The starting design is a nanobody of 113 residues, modelled against a DUF1488 domain-containing protein from Sphingomonas. The structures here, and every effect on binding, are computational predictions rather than measurements. Numbering is sequential along each chain, with no antibody scheme.

Target: MAAPQLEIDDTTLFDNLDDRQVEFDGRVDGEDYQFAVQYSVIEALSGSQPDGDAEASFRRYRDPIEHAALTALAKGPDRPIIVISESDLDQEARA

Starting nanobody: DVQLQASGGGSVQAGGSLRLSCVASQNIFSFYYMGWYRQVPGSQRERVALIKGDRTSYAGSVEGRFTISRDNAKNSIYLQMNNLKPEDSAVYYCRAKDSSDYWGQGTQVTVSS

The two are predicted to dock like this:
């Protein structure tokens, strides 16, 4: 059984300071989805808060964020936006 | 079947201002987001500004100088570009996204030193 692949569109990165998340579009199996990775996920990966440059932190930890996005998507693809939380992280990815 | 018409480009000296407009052929309130992108020949198209409802986000290189805005009554978005630099020279494209992805024709911005 082949694992699904997420294609993140970096040109859609959107730093939502009010909701403390980085939003982005991605494609899985030909379907477009909107995602939001919470700042707390990036903090768990890096060991520090994203200090005013959440997009750079996103790019640095892109691979574990991709894996967490697929985990979050598997829980419910019907949502208007797929929110990625720390519960979606692989334990090995945590800092 | 959505058409986007971008305009407002031109030539300006560094430090100058331009305002780009993008008019959609339908009401724009139904799009997930709209935005402005730019491209220099030989490079990838890059994000300049996005607008999602009342929220905006900018590329770091333009933050504080460019402002994206929306006028739903005119089915339009705008990009106010202030304090222009030669590095801002590019073809600027507007984008609208719902279940489909729509791009306008580009408008050339040329900033001379």
């Amino acid at each position: 059984m082949a694992a699904p692949q997420l294609e993140i569109d970096d040109t859609t990165l959107f730093d939502n300071l009010d909701d403390r998340q980085v939003e982005f579009d991605g494609r899985v199996d030909g379907e477009d989805y909107q995602f939001a990775v919470q700042y707390s996920v990036i903090e768990a990966l890096s060991g520090s808060q994203p200090d005013g440059d959440a997009e750079a932190s996103f790019r640095r930890y892109r691979d574990p964020i991709e894996h967490a996005a697929l985990t979050a998507l598997a829980k419910g693809p019907d949502r208007p936006i797929i929110v990625i939380s720390e519960s979606d992280l692989d334990q090995e990815a945590r800092a | 079947d959505v058409q986007l018409q971008a305009s407002g480009g031109g030539s300006v000296q560094a430090g100058g201002s331009l305002r780009l407009s993008c008019v959609a052929s339908q009401n724009i309130f139904s799009f997930y987001y709209m935005g402005w992108y730019r491209q220099v020949p030989g490079s990838q198209r890059e994000r300049v500004a996005l607008i999602k409802g009342d929220r905006t986000s900018y590329a770091g290189s333009v933050e504080g100088r460019f402002t994206i805005s929306r006028d739903n009554a005119k089915n339009s978005i705008y990009l106010q570009m202030n304090n222009l630099k030669p590095e801002d020279s590019a073809v600027y494209y507007c984008r609208a996204k719902d279940s489909s992805d729509y791009w306008g024709q580009g408008t050339q911005v040329t900033v001379s030193s």

The nanobody sits on a largely acidic surface. From CDR2, its Leu50, Lys52, Arg55 and Ser57 gather around target Phe14, with Lys52 also pairing with target Glu23. In CDR1, Tyr32 rests on target Gln34 and Tyr33 hydrogen-bonds to target Asp25. Framework Tyr37 and Arg47 hold the target backbone at Thr11 and Leu13, while CDR3's Arg95 and Lys97 form salt bridges to target Asp9 and Asp32. Each round is compared with the working design, the best so far, and all swaps are in the nanobody.

Round 1 tries Y32D+L50N, which is predicted to bind worse. No reliable pose emerges. Asp32 brings negative charge near target Asp25, and polar Asn50 replaces a leucine lying against target Thr12 and Phe14. Either could be responsible, and the start remains the working design.

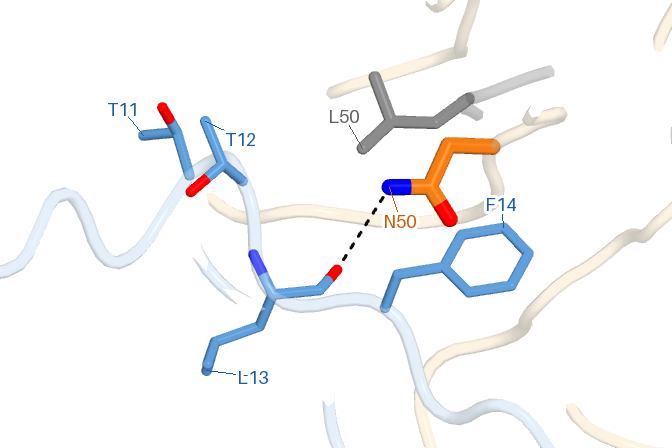
L50N beside target Thr12 and Phe14, with the old side chain gray, the new one orange and target residues blue. Each close-up shows one of several predicted models, with close polar atoms joined by dashes; the discussion ignores those that don't recur across predictions.

In round 2, K52E+R55L is expected to reduce affinity sharply. The model cannot place this variant with confidence. Glu52 would face target Glu23 with like charge where lysine made a salt bridge, and Leu55 lacks arginine's reach across target Phe14 and Asn16. Removing positive charge plausibly suits this surface poorly.

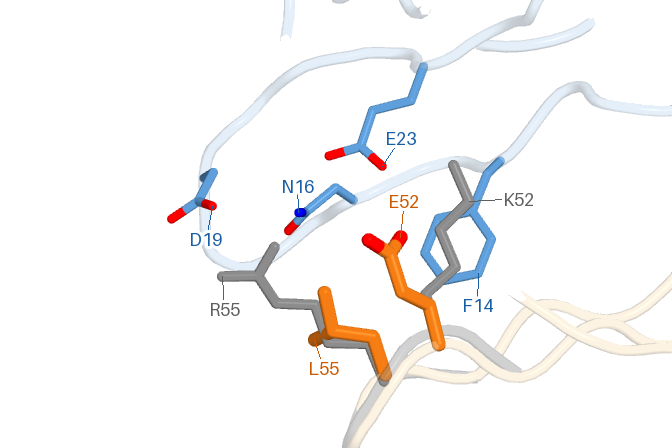
K52E+R55L laid onto the earlier pose, with target Phe14, Asn16, Asp19 and Glu23.

Round 3, Y32F+S57D, is predicted to be strongly deleterious. The pose becomes uncertain. Phe32 removes only a hydroxyl from the ring beside target Gln34, whereas Asp57 puts a charge against target Phe14. The latter looks harsher, but the two are not separated.

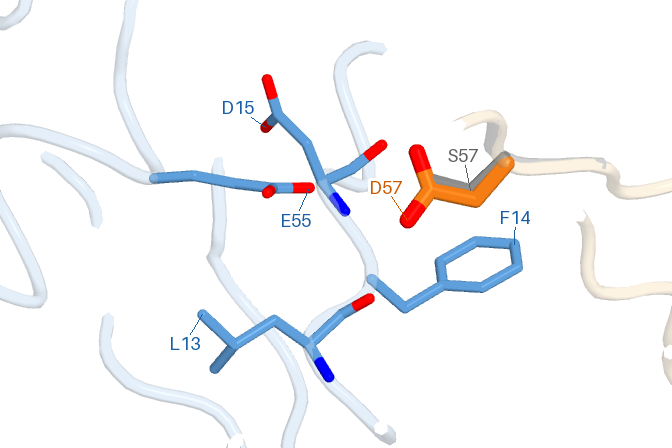
S57D laid onto the earlier pose, near target Phe14, Asp15 and Glu55.

Y33Q, in round 4, is predicted to bind much worse. Tyr33 both leans on and hydrogen-bonds to target Asp25. Glutamine could still donate a hydrogen bond, yet no dependable pose results, suggesting that the ring matters.

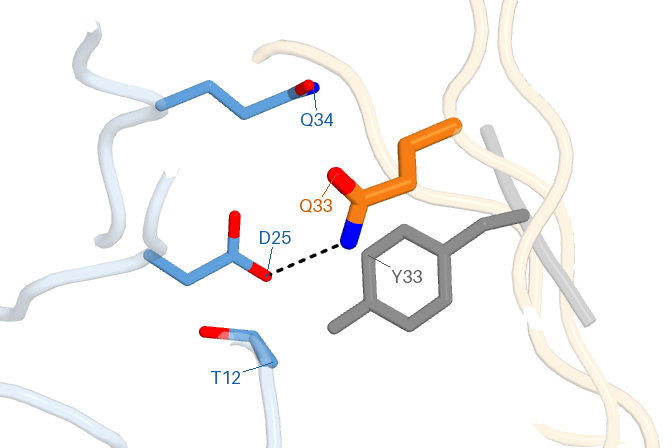
Y33Q with target Thr12, Asp25 and Gln34.

Round 5 pairs Y33K+R55H, and a large drop in affinity is expected. Lysine might complement target Asp25, but it gives up the ring, while the shorter, mostly neutral His55 replaces the arginine lying on target Phe14 and Asn16. With the placement unresolved, the loss cannot be divided between them.

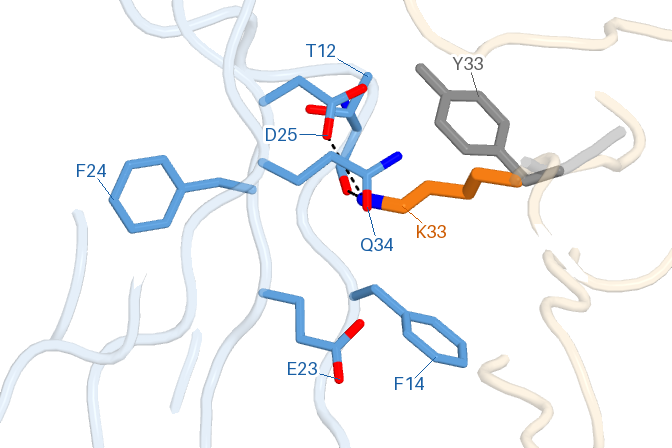
Y33K among target Thr12, Phe14, Glu23 and Asp25.

Round 6 brings F29S+Y32R, which is predicted to bind better. Arg32 still lies against target Gln34, and adds a hydrogen bond to it and a salt bridge to target Asp25. Nanobody Arg95 gains a hydrogen bond to target Thr11, although Tyr33 eases away from Asp25 and Lys97 loses its bridge to target Asp32. Position 29, also in CDR1, makes no lasting target contact as either residue, so arginine is the likelier cause, though it is not tested alone. Both swaps enter the working design.

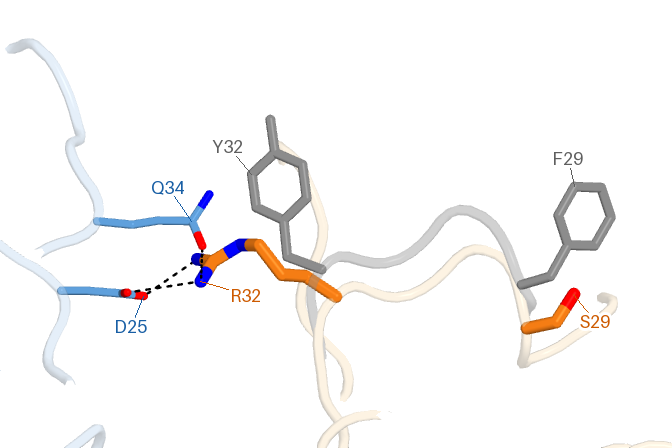
F29S+Y32R with target Asp25 and Gln34.

S57N follows in round 7 and is predicted to be deleterious. In the working design, Ser57 touches target Phe14 and hydrogen-bonds to the backbone of target Asp15. Asparagine does both too, so the contacts do not explain the loss.

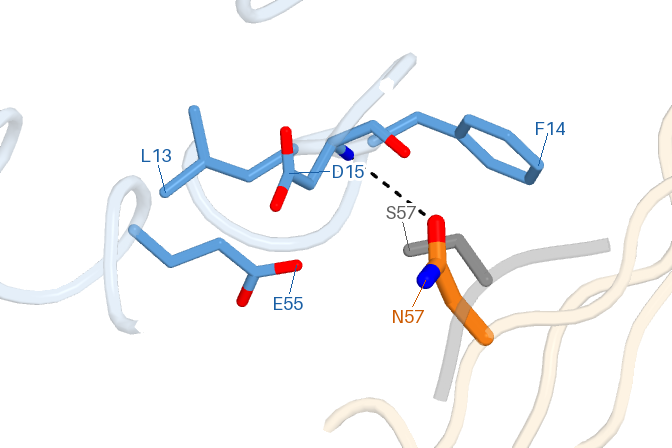
S57N beside target Phe14 and Asp15.

For round 8, L50I+S57A is expected to reduce affinity. Ile50 keeps leucine's contacts with target Thr12 and Phe14. Ala57 still touches Phe14 but has no hydroxyl, and the bond to the target Asp15 backbone disappears. That is the visible cost, though isoleucine's different branching may contribute.

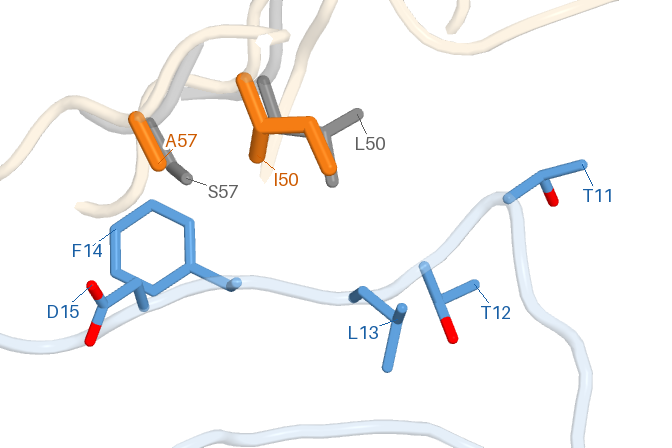
L50I+S57A along target Thr12, Phe14 and Asp15.

With K52L+Y58K in round 9, the nanobody is predicted to bind far worse. No convincing pose is found. Leucine could cover target Phe14 but cannot replace lysine's salt bridge to target Glu23. CDR2's Tyr58 only grazes target Glu55, which makes position 52 the stronger suspect.

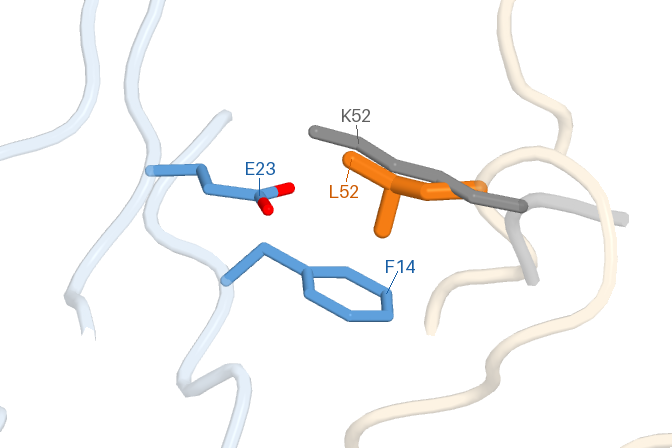
K52L laid onto the earlier pose, with target Phe14 and Glu23.

Round 10 tests L50F alone, a swap predicted to be highly deleterious. Phenylalanine is hydrophobic like leucine, yet the complex no longer models reliably. Its rigid ring may not fit the space against target Thr12 and Phe14.

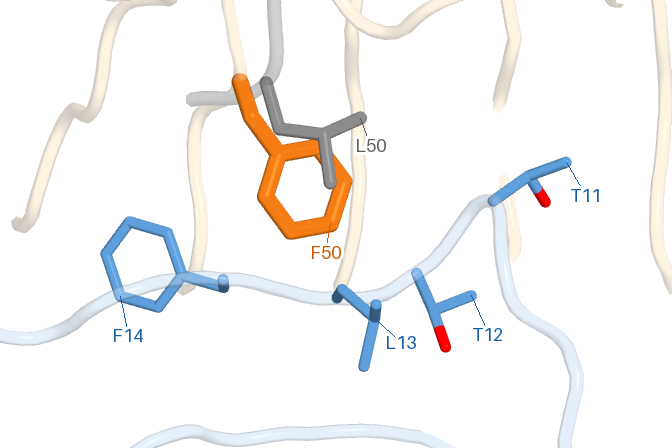
L50F beside target Thr12 and Phe14.

R32H, in round 11, is predicted to bind worse. Histidine just brushes target Gln34, losing the hydrogen bond there and the bridge to target Asp25. Elsewhere, nanobody Arg55 loses a salt bridge to target Asp19, and the hydrogen bonds from Ser57 to target Asp15 and Arg95 to target Thr11 vanish. Arginine's length and charge seem to steady the wider interface, so Arg32 stays.

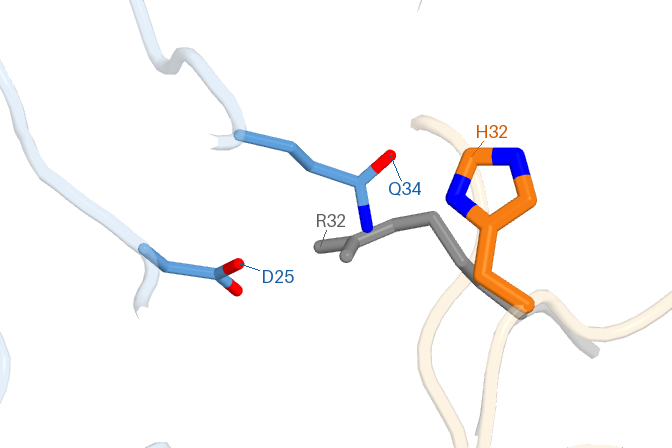
R32H with target Asp25 and Gln34.

In round 12, Y33T is expected to reduce affinity greatly. Tyr33 now only skims target Thr12 and Asp25, and threonine makes no consistent contact at all. The nanobody shifts: its Lys97 finds target Asp25, while its Arg55 leaves target Asn16 and Asp19. The ring may help seat the nanobody even when its own contacts are light.

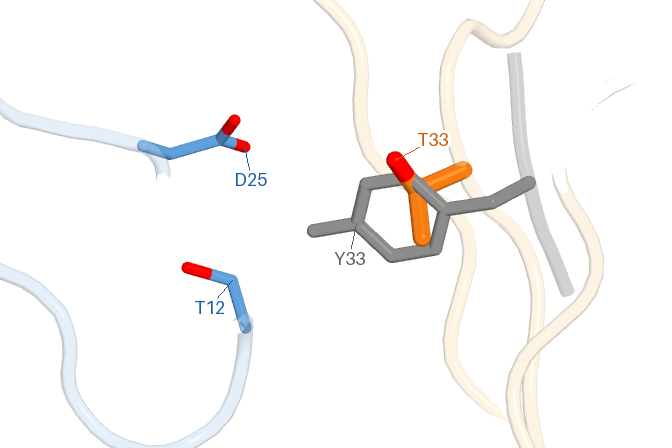
Y33T with target Thr12 and Asp25.

Round 13, Y58R, is predicted to be neutral. Arginine, like tyrosine, hardly reaches target Glu55 and forms no salt bridge. Extra positive charge apparently does little without a close partner, and Tyr58 is retained.

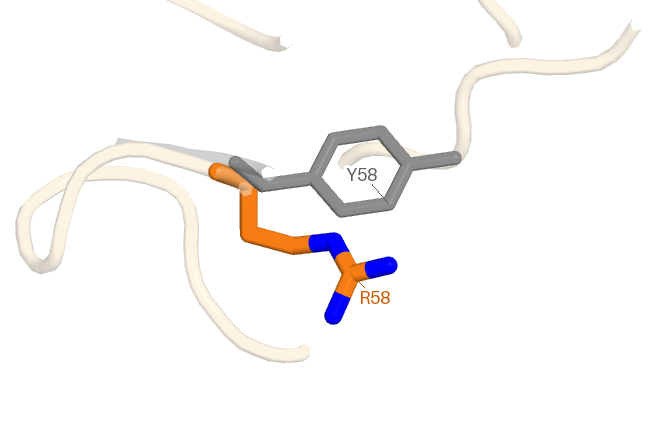
Y58R, with no target residue close enough to be drawn.

R95H in round 14 is predicted to bind much worse. Arg95 bridges to target Asp9 and hydrogen-bonds to target Thr11, and with histidine the pose is in doubt. A shorter, largely uncharged side chain probably cannot serve both partners.

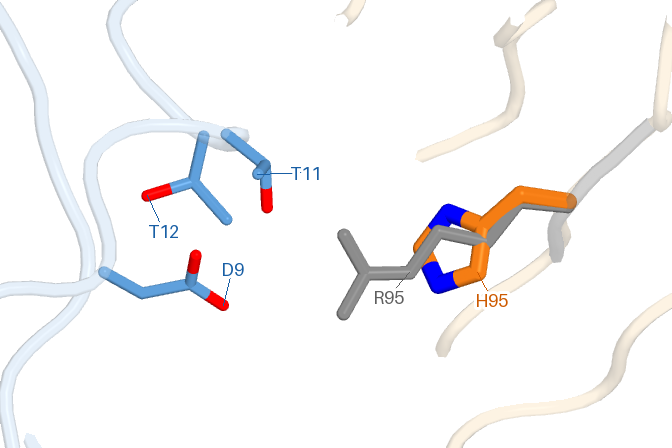
R95H laid onto the earlier pose, with target Asp9, Thr11 and Thr12.

Round 15 combines Y58M+R95V and is predicted to be severely deleterious. Again the model settles on no trustworthy pose. Valine offers neither charge for target Asp9 nor a side-chain donor for target Thr11. Since position 58 is peripheral and tolerates arginine, losing Arg95 is the more probable cause.

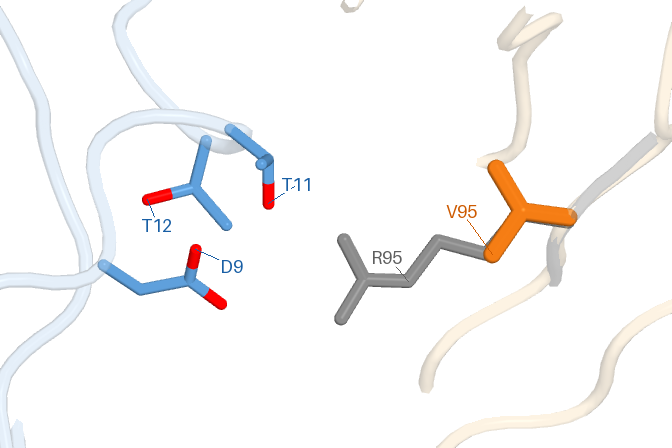
R95V laid onto the earlier pose, with target Asp9, Thr11 and Thr12.

Y33F, in round 16, is expected to enhance affinity. Without the hydroxyl, the ring settles against target Thr12 instead of lightly touching Thr12 and Asp25. Nanobody Arg32 loses its hydrogen bond to target Gln34 but keeps its salt bridge. With Asp25 served by arginine, the hydroxyl may be dispensable, leaving a nonpolar ring better suited to threonine's methyl group. The swap is kept.

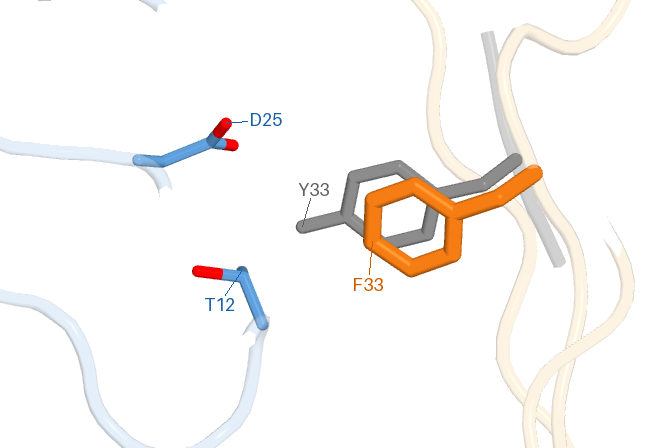
Y33F with target Thr12 and Asp25.

The best design overall carries F29S+Y32R+Y33F. It is predicted to bind far better than the start, with moderate confidence in the modelled interface.

Final nanobody: DVQLQASGGGSVQAGGSLRLSCVASQNISSFRFMGWYRQVPGSQRERVALIKGDRTSYAGSVEGRFTISRDNAKNSIYLQMNNLKPEDSAVYYCRAKDSSDYWGQGTQVTVSS

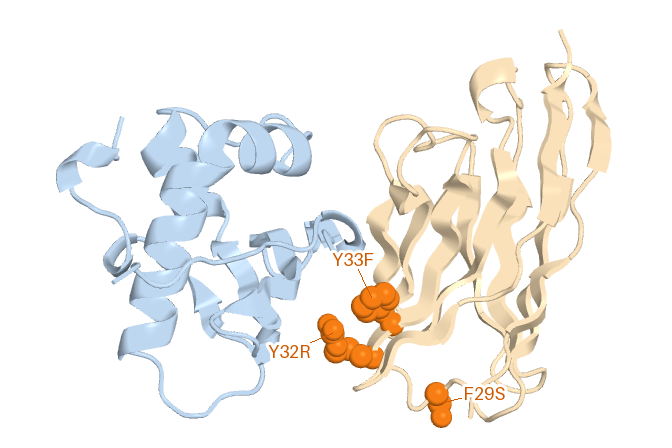
The final complex, with the target pale blue, the nanobody pale orange and the changed side chains as orange spheres.

The predictions favor a binder that covers target Thr12 and Phe14 and reaches the surrounding carboxylates with long, positive side chains. On the nanobody, that means Arg32 for target Asp25 and Arg95 for target Asp9 and Thr11. Lys52 and Arg55 pair with target Glu23 and Asp19, though the evidence for them comes only from double swaps. Position 33 calls for an aromatic ring, preferably phenylalanine when Arg32 is present. Leucine suits position 50, and serine suits 57, where it bonds to the target backbone. Framework Tyr37 and Arg47 also grip that backbone, with Arg47 bridging to target Glu55, but neither is varied. Position 58 accepts arginine without gain. The models argue against adding acidic residues at this interface, shortening or neutralizing the paired basic ones, removing the ring at 33, and enlarging 50 or 57.